# Single changes to a minibinder against an *Escherichia* family 2 glycosyltransferase

The target was a family 2 glycosyl transferase from *Escherichia*, or possibly one domain of it. Enzymes of this family transfer sugars from activated donors to acceptor molecules. The binder was an 83-residue helical minibinder. All structures and binding outcomes described here were computed; none was measured in an experiment.

Target sequence: MSNNYYIVCLVVIYKEKIFASGTIRSLLHSFSELKDTNKKILVKLWDNSPDSQSSTDLNRLKELFLQNDILLSYQHQKNNYPLSIVYNHFFQEFIHQARFLMLLDQDSIFGPEYFQEFYNAEKRSNVDLFLPKIMHKGRIISPTKIYYAKGFYYKEIASGFISSKKLGAINSGMIISSKYLIRTRFSYDIRLGNYCTDDFFMKKFRENKGIAYILDYSFDHDLTLSTLNDNSDSLRRRYEEMIKGKRLVYSNNIFEMIFIRLYIILNRCYISLKYKDLKYLKGFYE

Starting binder sequence: MKFSDFSEEEKAALKSEENSYKALFKMVFKYFEAHGIDVSPALDDDFDPDDPEDQKAIASQLSPSFLSDFLADFESFILELFK

Computed backbone of the complex, before any changes:
């Protein structure tokens, strides 16, 4: 009868071997240090790569997790599904089987203190969303403070309860209460691609006045991999996908639609000068 | 009032990577006020730009003809500013 995972951790993989993933190594390390916990934990791997991982590697990883009573589930989808679809499938599969659902990328580096801080915070509160502090080059890049579709970086942010008002965050490291997802009937808009799923989630989270908690834990997120595709056509395609996502997220009233349009106008001009590429301005004329 | 009427300091802030969006936000509210739109709800410390009722307090004052003129003025202004 019991299908009660304490937490299910989703790791989305694309074109990376599982043992090369910083996130998978961090999970193995963290759970080996915390192995005397009696919490039922599953790691779900969603592999969007063209080719699946070798069965030898998967069996080895399954054995390593099982040494610490961690279950591994692997799913390969060669079509590289967008994150909106992947996250919806993940929630649908586990929302009634787990107390908490965690979103992870493939290249994070963290330790057991992350989960210890989560265990301590969860024990003492009725929280809908737990957020770590994500760092890049000495700057806190998540959580953020949101004004009209734009996130602003905190210079510093205290751990503990935080108002959902103006709260933003990136997907990586979110721990979401299944009770929140059930109560709100949340699902991602499938018109979103790989960008703005975090904006969409946080927009709905603010509208639902969710209860958020900032964990007393930080780790680095390497953003340099997101710019390794450096040909100008690829950069413009990613920019246009991000713009489309922003328009979808901020389409609920005319005030939001005005500000996102003004932002896009201003940003297209700025990015055109930054990259010296007038093709970023074509959206004005179309 | 037109966007071209803003000060050189305000225009320069729009070209600043760090401050451009805050500058845009302030200029839009000044522009609204100059055209008879009551922006006082947005000046309240309790104003929540993500609360539909707070947003409606300003959005309900925005006629289609005003919005058309406003957007056209802004587009012309920004294209000249970054020329």

The target site was centred on a largely hydrophobic helical surface that included I254, F255, I258, F259, L262, I265, L266, C269 and L273. Tyrosines Y147, Y148, Y263 and Y270 added aromatic rings with polar hydroxyls, and K165, K203, R206, K209 and R261 supplied positive charge. In the starting model, binder helices 2 and 5 covered the hydrophobic surface, while an acidic binder loop around D48 and D50 lay near the basic residues. Each variant below was compared with the best design so far.

## L14A

Binder L14, in helix 1, made only marginal contact with target L266. The change to alanine shortened this side chain.

The takeaway for L14A was that predicted binding deteriorated, so L14 was retained. A14 had no steady target contact. Nearby, binder L24 lost L262 and F29 lost F255, although Y21 gained L266. The direct contact was too slight to explain the result; leucine may have mattered more for packing within the binder.

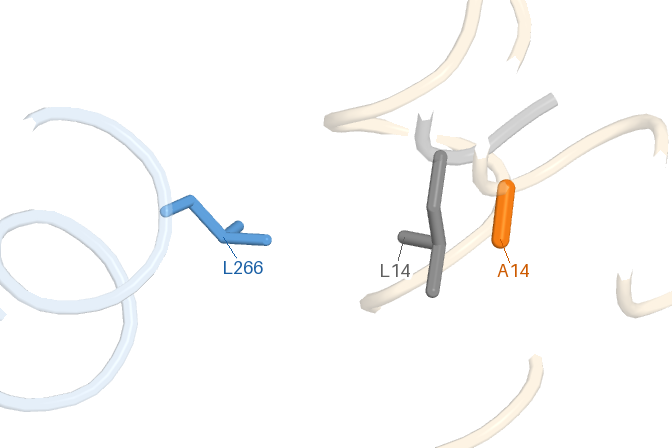
Close-up of L14A with target L266; the old side chain is gray, the new one orange and the target residue blue. Here and below, any dashes link polar atoms that lie close in one sampled model; the text follows the consensus of the predictions, so the two can differ.

## F25D

Binder F25, in helix 2, packed against target Y148 and F259. The change replaced its aromatic ring with a short, negatively charged side chain.

The F25D variant was predicted to bind the target more tightly than the best design so far, and it became the new best. D25 still touched Y148 and formed a hydrogen bond with Y263. Binder Y21 also gained contact with L266 and a hydrogen bond to N267, but lost Y148. A likely reason is that aspartate could pair with a tyrosine hydroxyl, which phenylalanine could not.

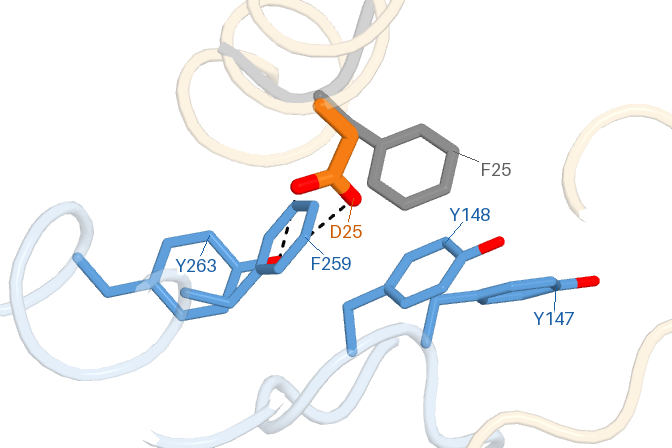
Close-up of F25D with target Y147, Y148, F259 and Y263.

## I78F

Binder I78, in helix 5, packed against target I265, L266 and C269. Phenylalanine kept the position hydrophobic but made it bulkier.

For the I78F variant, predicted affinity fell relative to the best design so far, and I78 stayed. F78 touched the same three residues. Binder L14 and S16 gained backbone hydrogen bonds to Y270, while E17 lost its own. With so little lost, the contacts did not explain the decline; the larger ring may have fitted less comfortably.

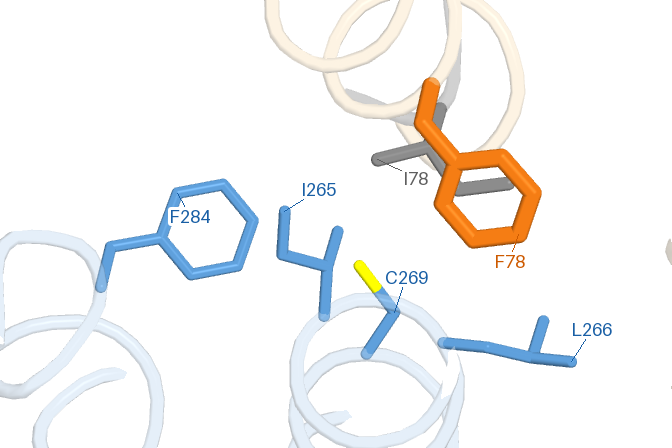
Close-up of I78F with target I265, L266, C269 and F284.

## F74L

Binder F74, also in helix 5, packed against target L262 and I265. Leucine was hydrophobic too, but smaller and not aromatic.

With F74L, the binder appeared in the model to bind the target far less tightly, and the change was dropped. L74 kept L262 but lost I265. Elsewhere, binder E17 lost its hydrogen bond to Y270, V28 lost F259 and Q55 lost N253. The smaller side chain probably filled this hydrophobic site less completely.

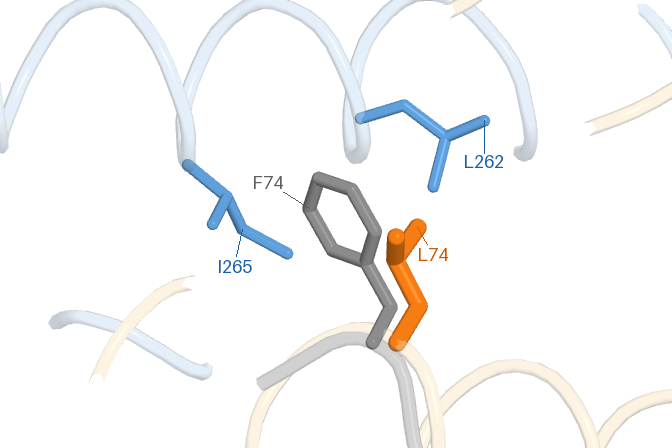
Close-up of F74L with target L262 and I265.

## L79F

Binder L79, near the end of helix 5, packed against target F284. The change exchanged leucine for a larger aromatic residue.

Next to the best design so far, the L79F variant was predicted to bind the target about equally well; L79 was kept. F79 made no steady target contact. The lost contact with F284 therefore seemed to contribute little to predicted binding.

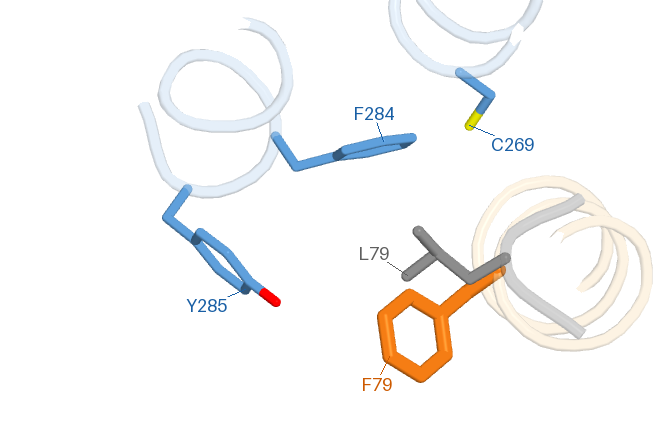
Close-up of L79F with target C269, F284 and Y285.

## F29Q

Binder F29, in helix 2, packed against target Y148 and F259. Glutamine replaced its ring with a polar amide.

The verdict on F29Q was strongly detrimental to predicted binding, and F29 was retained. Q29 had only a marginal contact with Y147. Binder Y21 lost L266 and its hydrogen bond to N267, though it gained one to the backbone of Y148. A polar side chain probably could not replace the hydrophobic packing of phenylalanine here.

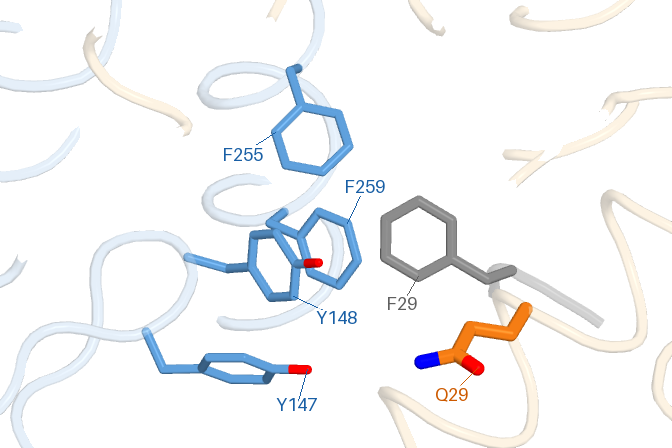
Close-up of F29Q with target Y147, Y148, F255 and F259.

## F82R

Binder F82, near the end of helix 5, packed against target L266, C269 and L273. Arginine introduced a long, positively charged side chain.

The takeaway for F82R was weaker predicted binding, so F82 stayed. R82 retained C269 and L273, reached L281 and formed a hydrogen bond with S272, but lost L266. Placing a charge in a mostly hydrophobic area likely cost more than the new hydrogen bond returned.

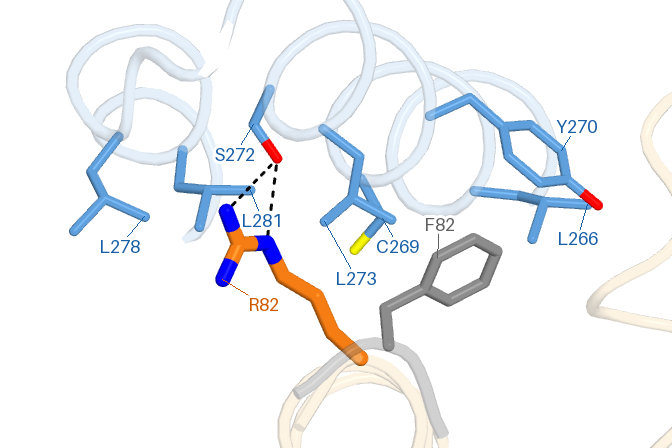
Close-up of F82R with target L266, C269, Y270, S272, L273, L278 and L281.

## K22W

Binder K22, in helix 2, packed against target F152. Tryptophan replaced its flexible, charged chain with a large aromatic one.

The K22W variant was predicted to bind the target about as well as the best design so far, and K22 was kept. W22 made no steady target contact. Binder D25 lost its packing on Y148, while F82 gained Y270. The contact between K22 and F152 was apparently not essential.

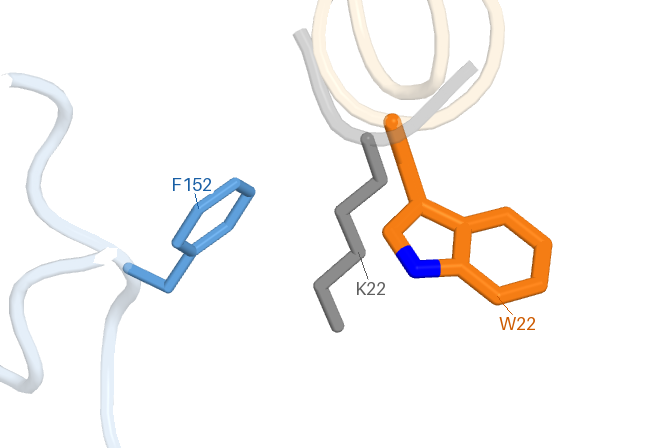
Close-up of K22W with target F152.

## S20G

Binder S20, in helix 2, made only marginal contact with target L266. Glycine removed its side chain.

For the S20G variant, predicted affinity rose relative to the best design so far, and the change was carried forward alongside F25D. G20 sat marginally near L266 and Y270. Binder Y21 and F82 now packed against Y270, and L14 gained a backbone hydrogen bond to it, while E17 lost one. The smaller residue may have let its neighbours settle closer to this tyrosine.

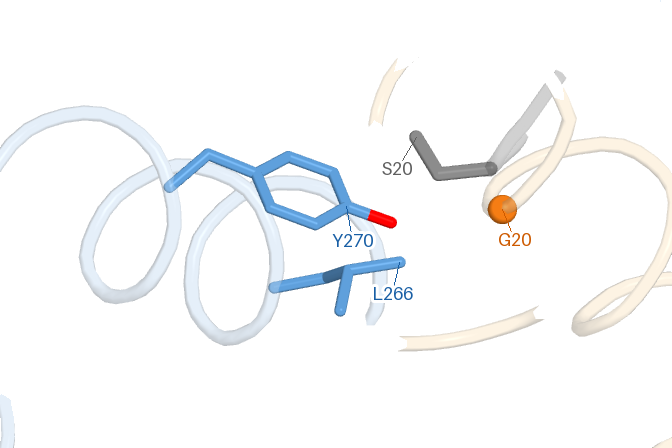
Close-up of S20G with target L266 and Y270.

## L79R

Binder L79 now packed against target F284 and Y285. Arginine made the position long and positively charged.

With L79R, the binder appeared in the model to bind the target about as tightly as before, and L79 was retained. R79 kept both contacts and added a hydrogen bond to the backbone of F284, while binder Q55 lost F255. As with phenylalanine, the result suggested a tolerant position.

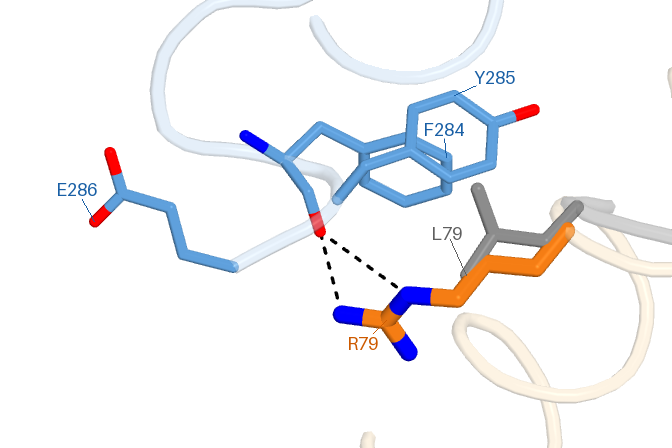
Close-up of L79R with target F284, Y285 and E286.

## L67F

Binder L67, in helix 5, packed against target I254 and I258. Phenylalanine offered a larger hydrophobic surface.

Next to the best design so far, the L67F variant was predicted to bind about equally well, and L67 was kept. F67 added M257 to the existing contacts, and binder F32 gained F255 and I258. However, binder D50 lost its salt bridge with R206 and Q55 lost N253. These gains and losses may have offset one another.

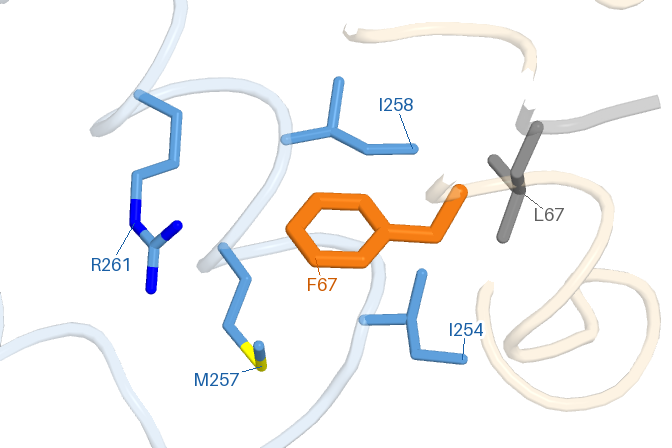
Close-up of L67F with target I254, M257, I258 and R261.

## L14M

In the best design so far, binder L14 made a backbone hydrogen bond to target Y270. Methionine was similarly hydrophobic but more flexible.

The verdict on L14M was detrimental to predicted binding, and leucine stayed. M14 kept the hydrogen bond and gained packing on L266, while binder E75 lost I265. The contacts did not readily explain the decline. As with alanine, a role for L14 within the binder is possible.

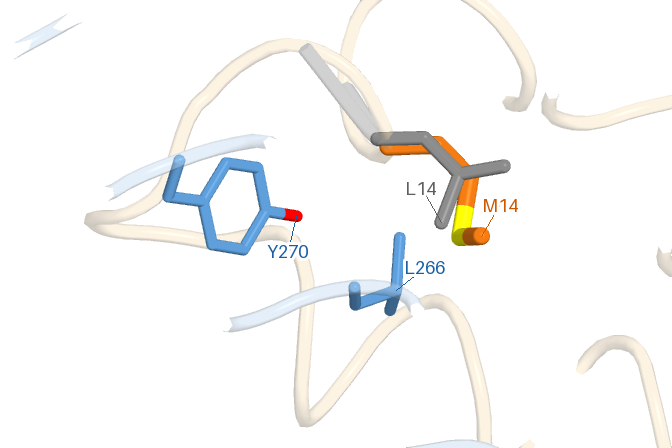
Close-up of L14M with target L266 and Y270.

## P49Q

Binder P49, in the acidic loop, packed against target Y148. Glutamine brought a polar side chain able to form hydrogen bonds.

The takeaway for P49Q was improved predicted binding, and it joined F25D and S20G in the new best design. Q49 formed hydrogen bonds with the backbones of I146 and Y148 while packing against Y147 and Y148. Binder D50 also gained K203, though F29 lost F255. Glutamine's amide probably suited the exposed polar backbone better than proline's hydrocarbon ring.

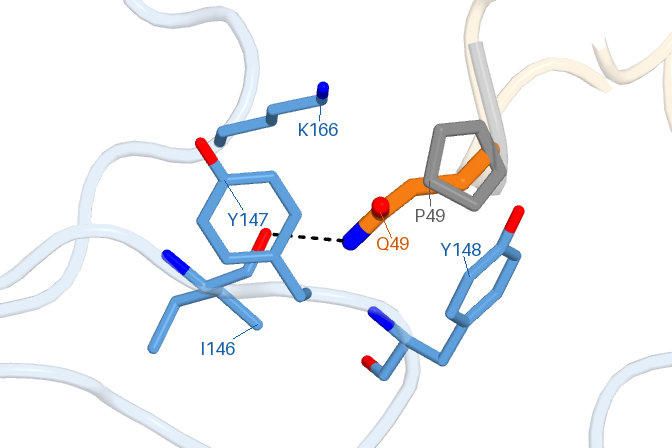
Close-up of P49Q with target I146, Y147, Y148 and K166.

## L71F

Binder L71, in helix 5, packed against target R261. Phenylalanine enlarged the side chain and made it aromatic.

The L71F variant was predicted to bind the target about as well as the best design so far, and L71 was retained. F71 kept R261 and added I258 and L262. The extra hydrophobic contact brought no clear predicted advantage.

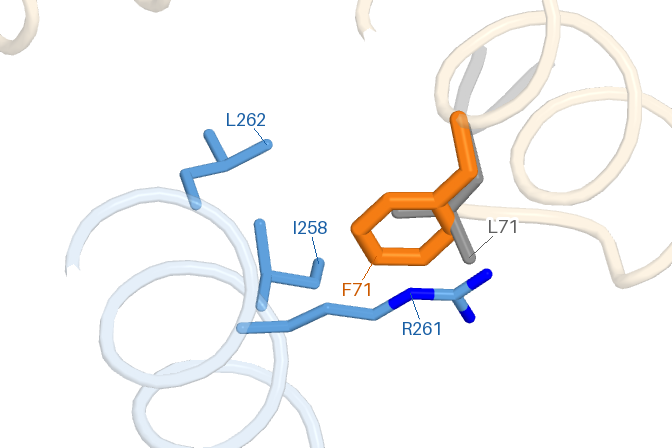
Close-up of L71F with target I258, R261 and L262.

## The final design

The best design overall was F25D+S20G+P49Q, predicted to bind far better than the starting binder, with a confidently modelled interface.

Final binder sequence: MKFSDFSEEEKAALKSEENGYKALDKMVFKYFEAHGIDVSPALDDDFDQDDPEDQKAIASQLSPSFLSDFLADFESFILELFK

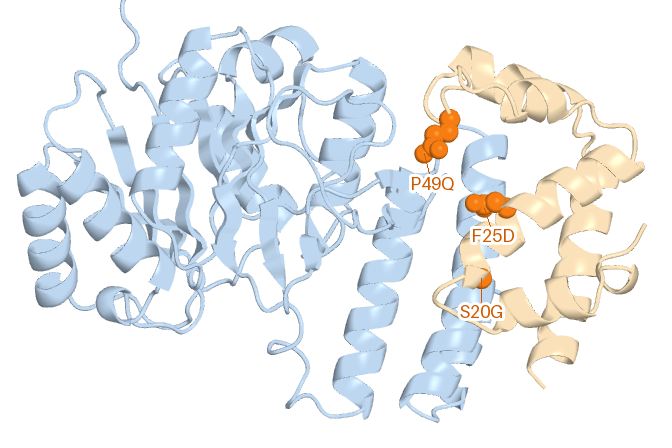
The whole final complex, with the target pale blue, the binder pale orange and the side chains that differ from the start shown as orange spheres.

## What this target wants from a binder

The predictions favored a hydrophobic core with polar groups placed at selected points around it. At binder positions 29 and 74, they favored phenylalanine: glutamine at 29 and leucine at 74 were both strongly unfavorable. Phenylalanine was also preferred to arginine at 82, and isoleucine to phenylalanine at 78. Hydrophobic character alone was therefore not enough; size mattered too.

Near the target's tyrosines and the strand containing I146, the predictions favored aspartate at 25, glycine at 20 and glutamine at 49. Leucine at 14 was preferred to both alanine and methionine, for reasons the contacts left unclear. Positions 22, 67, 71 and 79 tolerated the changes tried, so added bulk or charge there offered no clear gain.

In the final model, binder D48, D50 and E75 formed salt bridges with K209, with K203 and R206, and with R261, respectively. Keeping these acidic residues is reasonable, although none was changed directly. Above all, the predictions advised against polar or charged replacements at 29 and 82, and against trimming the aromatic ring at 74.